Antibody swaps against a dioxygenase LigA domain

The target is an extradiol ring-cleavage dioxygenase LigAB LigA subunit domain-containing protein from Emcibacter.

Target sequence: MSVNALEAALWQLYLHPGDADSFRSDAASYAADYRVTDKERELLVSVDVMGLIDHGVNSLLVLMAFQTIYGPERLHDYFDIVNAPAA

Starting antibody Fv, numbered sequentially along each chain: VH: QVQLVQSGAEVKKPGASVKVSCKASGYTFTGYYLHWVRQAPGQGLEWMGETLINLNLTTYNEKFKGKATMTRDTSTSTAYMELSSLRSEDTAVYYCTIEPAGRNYLAYWGQGTLVTVSS VL: DIVMTQTPLSLSVTPGQPASISCRSSQSLDTIFGGTYLEWYLQKPGQSPKLLIYKVSNRASGVPDRFSGSGSGTGFTLKISRVEAEDVGVYYCFQRRSYPYTFGGGTKLEIK

Modelled complex:
């Protein structure tokens, strides 16, 4: 199940701060360790918040990964994205 | 080595528009915040707005809404700021600067672009 | 908007002597779960600004330990323990607590 692999990738970023550094250095290499489709890889490496949620990824995992990658002072952007009117 | 190279100085007449570019190189993760900061001659720094480059999420300082339009082209790693309806008060040096993901401060600065508005 | 007020507007310092620059904000810069989002930048003559201090007291990479920052709430201080010739320029405090982000008016440091 590709969604499970996405969720595992996001969970590891939260659990292991060194993985967040690796992700920021080379997101494609980070994603290569997970069995995801090309679309799922694109969502992961771009940290596409709404794309991940619409794909079925648990929104709490997306929130935690966003905060881990961008820092806690940027968490308000996560909420701005998810609360935005549908385009 | 991260580098921001901005477009060259511009001289414009009142009412014209200008588009300043900022090309980023040496930064591998594309999920960064690109900020624009201006400095009028002999004056201090003023924050104009920011874009989360990966998601094209832009937040303007309300003072510059309608004056400034911030865009980006991820394929060329270039951010743009267009200033419309130029007035003499818009004469300033305009800087782009990067806030790296997870490092929430303005770490890398462009060389600045002088925009001069005179009749 | 959070107003950032710097004092003094300028100072002239003999090399080797200490310098102190104050920054006051019109609202608290403290956050409940994060740090205090106050930064210091130095703009040397003819150059772009460069980061010195972030989150009140953390020196950026490559910044000498003679620079230190302190404060909380609405009051912040940048100290230079021994001023050197290369420290000449304009110092700006910067808040990133609330939009719009705002700079202080600047403090010009000169060598006497």

All structures and binding outcomes here are computed predictions, not measurements.

Step 1. Q: What does heavy G31N + N54K do to the starting design?
A: Predicted binding is greatly reduced. Heavy Gly31 in CDR-H1 grazes target Tyr70, while Asn31 grazes target Phe23 and Arg24. In CDR-H2, heavy Lys54 keeps Asn54's contact with target Ser46 and adds a hydrogen bond to the target's Val45 backbone. These contacts do not explain the drop.

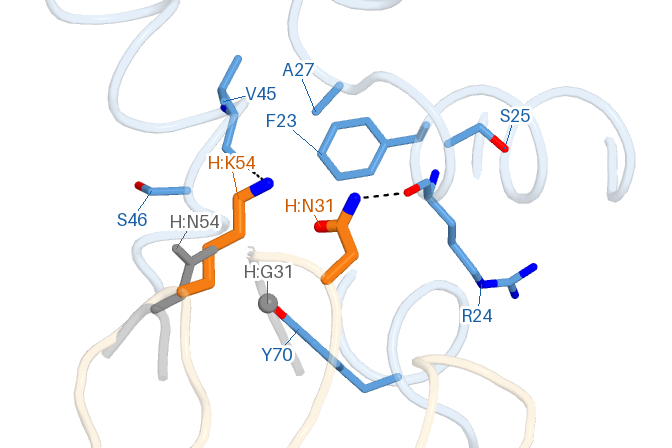
Heavy G31N + N54K near target Phe23, Arg24, Val45 and Ser46, with old side chains gray, new ones orange and target residues blue. Throughout, dashed lines are the polar contacts of just the one model drawn; only those that persist from model to model count as bonds in the text.

Step 2. Q: How does heavy G31A + L52Y fare?
A: Predicted affinity decreases sharply, and the variant cannot be placed with confidence. Heavy Leu52 in CDR-H2 rests against target Tyr70, which heavy Gly31 also brushes. Enlarging both may crowd that ring, but their effects cannot be separated.

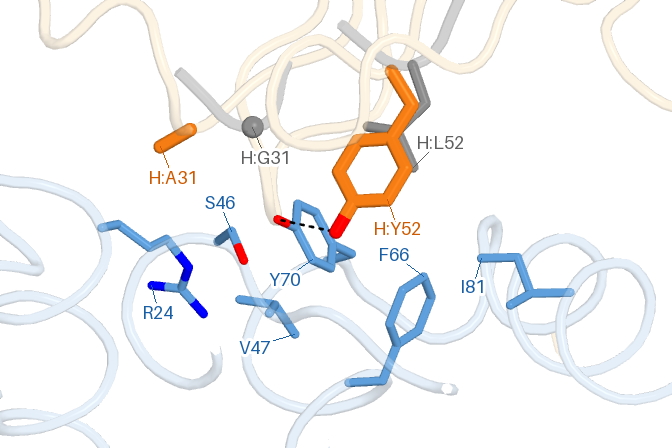
Heavy G31A + L52Y with target Ser46, Phe66 and Tyr70.

Step 3. Q: What about heavy L52Y + A101G?
A: Predicted binding is much reduced, with no reliable pose. Heavy Ala101 in CDR-H3 nestles against target Arg24, Ile69 and Tyr70. Glycine removes its methyl group and may loosen the loop, while heavy Tyr52 may be too bulky for leucine's place.

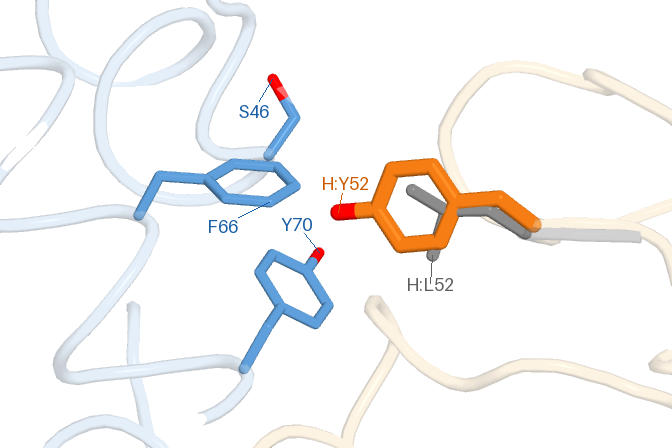
Heavy L52Y, laid onto the earlier pose, with target Ser46, Phe66 and Tyr70.

Step 4. Q: What happens with heavy L52D + A101I?
A: Predicted affinity decreases steeply, and the pose is uncertain. Aspartate puts a charge where heavy Leu52 offers a nonpolar surface to target Tyr70, and isoleucine adds branched bulk at heavy 101. Either could be responsible.

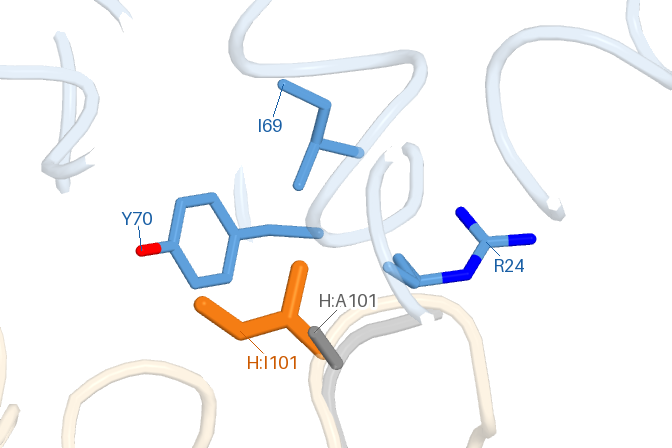
Heavy A101I, laid onto the earlier pose, with target Arg24, Ile69 and Tyr70.

Step 5. Q: What does heavy A101P do alone?
A: Predicted binding is essentially unchanged, so the starting design stays. Heavy Pro101 keeps alanine's contacts with target Arg24 and Tyr70 but not Ile69. Another compact, nonpolar residue seems to serve about as well.

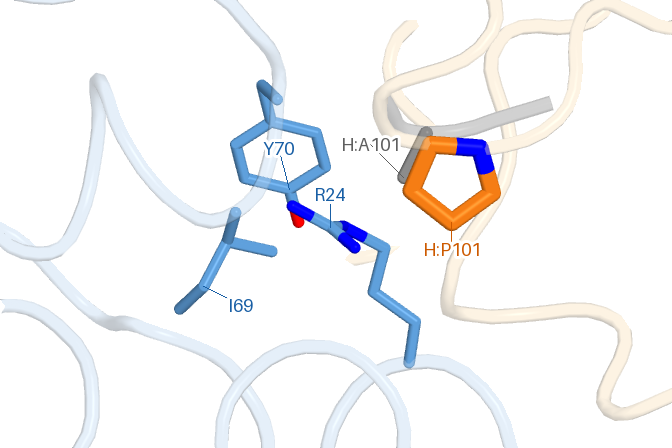
Heavy A101P with target Arg24, Ile69 and Tyr70.

Step 6. Q: How does heavy E99K turn out?
A: Predicted affinity decreases greatly, and no dependable pose emerges. Heavy Glu99 in CDR-H3 forms a salt bridge with target Arg74 while lying near the like-charged target Glu73. Lysine might suit the glutamate but would repel the arginine, so the bridge appears to matter more.

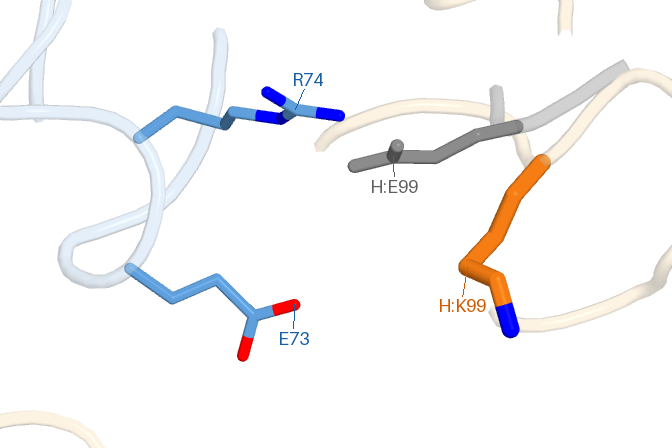
Heavy E99K, laid onto the earlier pose, with target Glu73 and Arg74.

Step 7. Q: What follows from heavy N54Q + L57T?
A: Predicted binding is strongly reduced, leaving the pose in doubt. In CDR-H2, heavy Asn54 touches target Ser46 and heavy Leu57 leans on target Ile81. The longer glutamine may fit poorly, or the shorter, more polar threonine may give up useful packing.

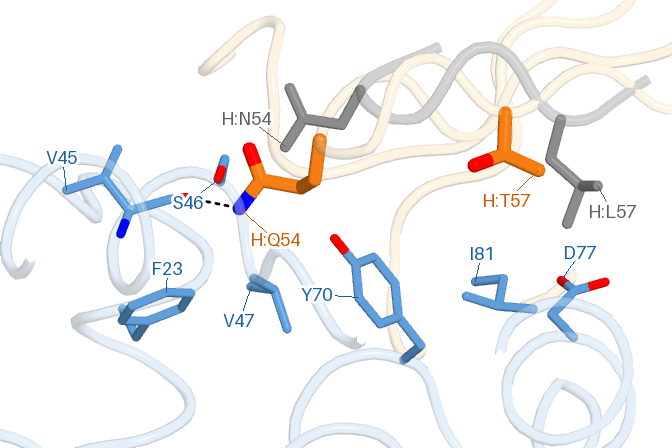
Heavy N54Q + L57T with target Ser46, Asp77 and Ile81.

Step 8. Q: And heavy G31S + A101R?
A: There is a large decrease in predicted affinity, with no trustworthy pose. Serine adds a polar group where heavy Gly31 skims target Tyr70. Arginine brings a long, positive side chain to heavy 101, beside target Arg24, so crowding or repulsion is plausible, though untested alone.

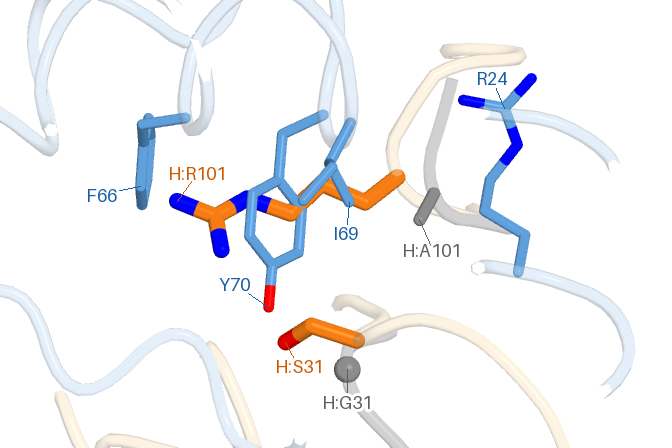
Heavy G31S + A101R, laid onto the earlier pose, with target Arg24, Ile69 and Tyr70.

Step 9. Q: What is the effect of heavy H35Q + E50W?
A: Predicted binding is heavily reduced, and the complex cannot be modelled confidently. Heavy His35 in CDR-H1 only brushes target Arg74, but heavy Glu50 in CDR-H2 forms a salt bridge with it. Bulky, neutral tryptophan cannot keep that bridge, which probably outweighs any relief from removing an acid near target Asp77. The His35 swap may also contribute.

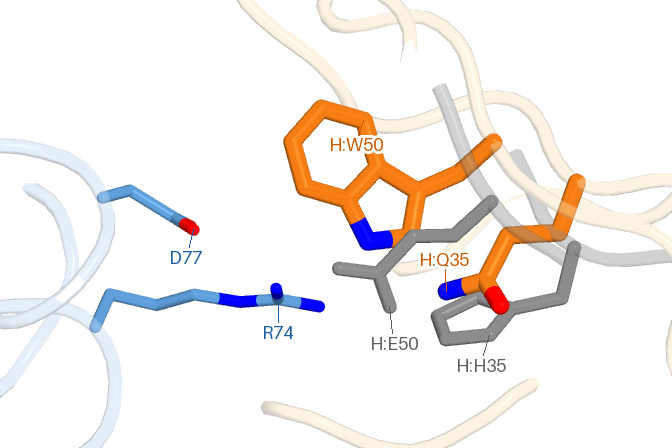
Heavy H35Q + E50W with target Arg74 and Asp77.

Step 10. Q: How does heavy N104L + light R97K compare?
A: Predicted binding is improved, and this replaces the start as the best design so far. Heavy Asn104 in CDR-H3 hydrogen-bonds to the target's Tyr70 backbone and touches target Glu73. Leucine gives up the bond and lies against both Glu73 and Arg74, perhaps covering their carbon stems, while heavy Ala101 loses touch with target Ile69. Light 97 in CDR-L3 makes no lasting target contact as either residue, but an indirect role cannot be excluded.

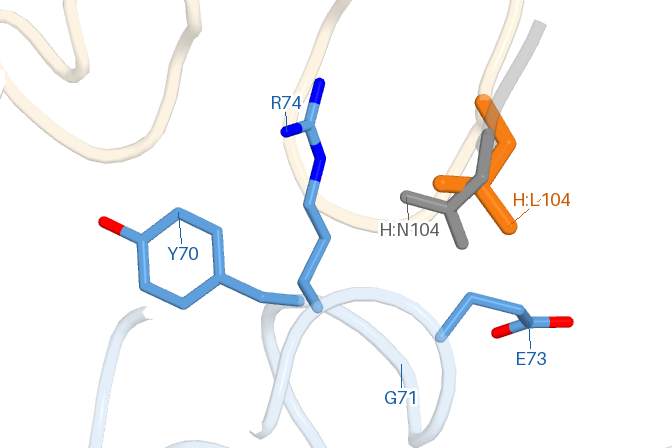
Heavy N104L with target Tyr70, Glu73 and Arg74.

Step 11. Q: What does heavy A101P + light S98G do to that design?
A: Predicted binding is about unchanged, and neither swap is kept. Heavy Pro101 touches target Arg24 and Tyr70 just as alanine does, and light 98 in CDR-L3 has no steady contact before or after. Proline again looks tolerated.

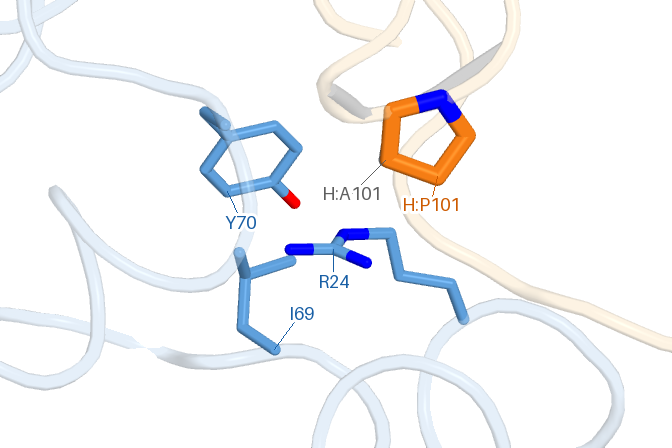
Heavy A101P with target Arg24, Ile69 and Tyr70.

Step 12. Q: What comes of light Y37L?
A: Predicted affinity increases, and the swap joins the best design so far. Light Tyr37 in CDR-L1 packs against and hydrogen-bonds to target Glu73, which leucine scarcely reaches. However, salt bridges appear between light Lys55 and target Glu73, and between heavy Arg103 and target Asp21. Removing the ring may let the neighboring loops settle into these pairings.

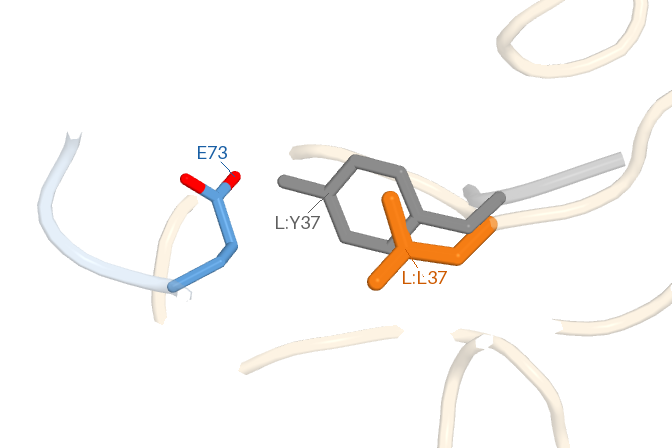
Light Y37L with target Glu73.

Step 13. Q: Where does heavy G31F + L57H lead?
A: Predicted binding is improved, and both swaps are carried forward. Where glycine only skims target Tyr70, heavy Phe31 fills a partly hydrophobic pocket lined by target Phe23, Arg24, Ala27, Ser46, Val47, Ile69 and Tyr70. Heavy His57 keeps leucine's contacts with target Asp77 and Ile81, reaches target Asp80 and hydrogen-bonds to Asp77, which suits this acidic patch. Heavy Leu55 gains target Val49 and Phe66, and heavy Ala101 regains target Ile69. Together these apparently outweigh the loss of heavy Thr28's hydrogen bond to the target's Ser25 backbone and heavy Phe29's packing against target Phe23 and Ile69.

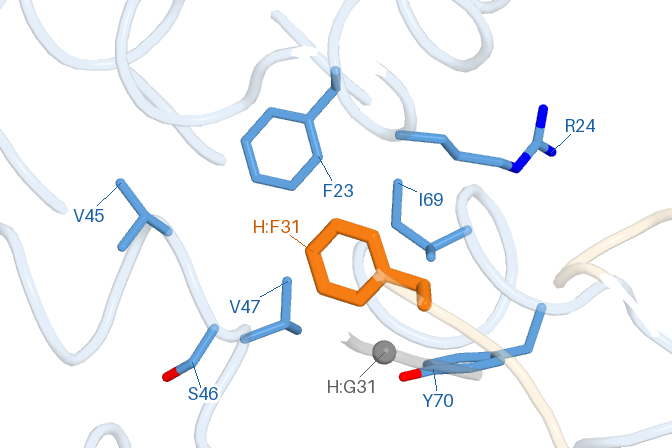
Heavy G31F with target Phe23, Arg24, Val47, Ile69 and Tyr70.

Step 14. Q: What does heavy F31I change?
A: Predicted affinity decreases, so Phe31 stays. Isoleucine still meets target Phe23, Ile69 and Tyr70 but misses Arg24, Ala27, Ser46 and Val47. Heavy Leu55 and Ala101 also shed hydrophobic contacts, although light Lys55 regains its bridge to target Glu73. The pocket seems to reward the reach of an aromatic ring beyond hydrophobicity alone.

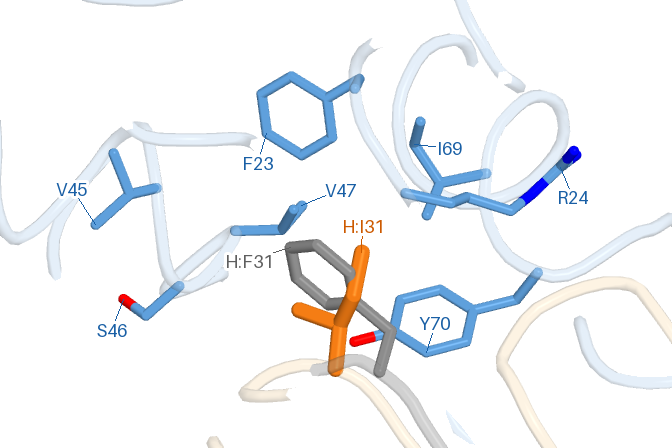
Heavy F31I with target Phe23, Arg24, Ser46, Val47 and Tyr70.

Step 15. Q: How does heavy N54I perform?
A: Predicted binding is effectively unchanged, and the swap is not kept. Heavy Asn54 now only grazes target Ser46 and Tyr70, whereas isoleucine sits firmly against Ser46. Light Lys55 bridges to target Glu73, but heavy Leu55 loses target Asp48, Val49 and Phe66. The gains and losses may cancel.

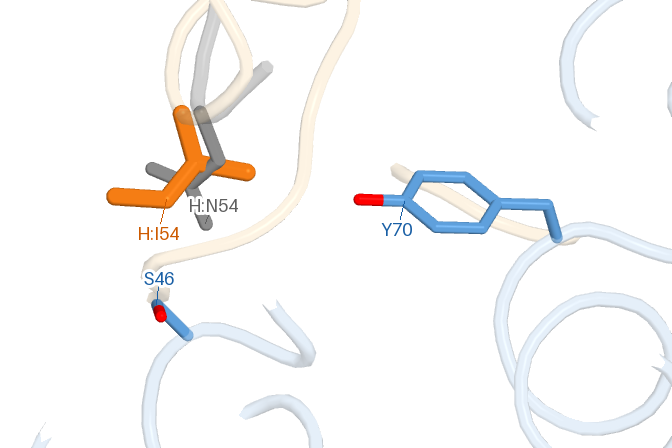
Heavy N54I with target Ser46 and Tyr70.

Step 16. Q: What about heavy N54I + H57R?
A: Predicted binding is reduced, and the best design so far stands. Heavy Ile54 again meets target Ser46, and the light Lys55 bridge returns. Heavy Arg57 touches only target Ile81, losing histidine's hydrogen bond to Asp77 and contact with Asp80, while heavy Leu55 loses target Val49, Phe66 and Ile81. Since N54I alone is neutral, arginine is the likely cause: despite its charge, it forms no salt bridge with either aspartate.

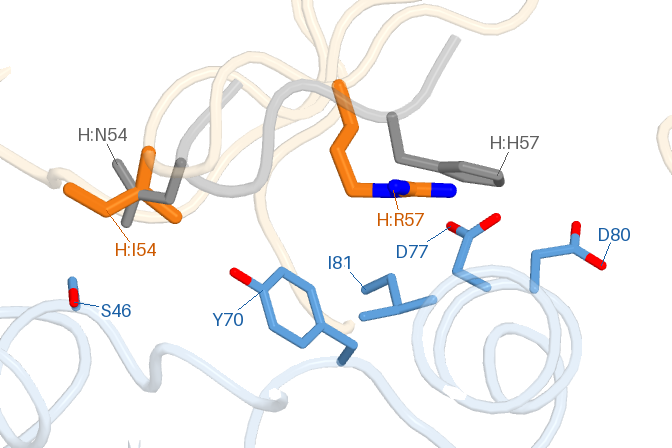
Heavy N54I + H57R with target Ser46, Asp77, Asp80 and Ile81.

The best design overall comes from step 13 and carries heavy G31F + L57H + N104L and light Y37L + R97K. Its predicted binding is greatly improved over the start, and its interface is modelled with confidence.

Final sequence: VH: QVQLVQSGAEVKKPGASVKVSCKASGYTFTFYYLHWVRQAPGQGLEWMGETLINLNHTTYNEKFKGKATMTRDTSTSTAYMELSSLRSEDTAVYYCTIEPAGRLYLAYWGQGTLVTVSS VL: DIVMTQTPLSLSVTPGQPASISCRSSQSLDTIFGGTLLEWYLQKPGQSPKLLIYKVSNRASGVPDRFSGSGSGTGFTLKISRVEAEDVGVYYCFQRKSYPYTFGGGTKLEIK

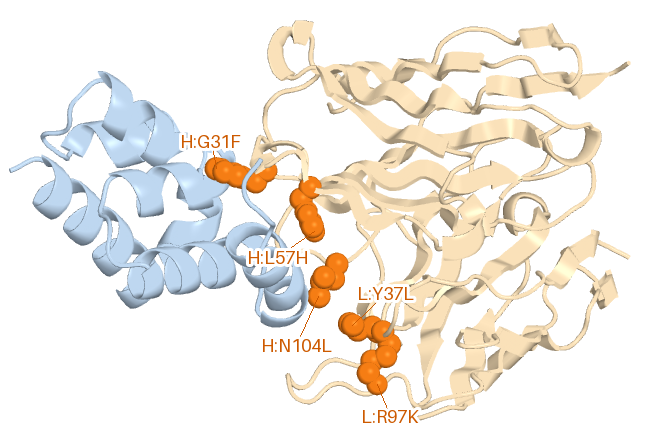
The whole final complex, with the target pale blue, the binder pale orange and the side chains that differ from the start as orange spheres.

So what does this target want from a binder? The predictions favor an aromatic ring at heavy 31, in the pocket around target Phe23, Val47, Ile69 and Tyr70. Around it they favor nonpolar packing: heavy Leu52 against target Phe66 and Tyr70, heavy Leu55 against target Val49, Phe66 and Ile81, and compact alanine or proline at heavy 101.

They also favor surrounding target Arg74 with acids and hydrogen-bonding partners, here heavy Glu50 and Glu99 and light Tyr99 and Tyr101. Target Asp77 takes hydrogen bonds from heavy Tyr33 and His57, and target Asp21 pairs with heavy Arg103. Near target Glu73, the favored design has leucine at heavy 104 and light 37, giving up hydrogen bonds at both.

The predictions argue against lysine at heavy 99, isoleucine in place of heavy Phe31 and, probably, arginine at heavy 57. Replacing heavy Glu50, putting tyrosine or aspartate at heavy 52, and putting glycine or a large residue at heavy 101 also look risky, though these swaps appear only in pairs.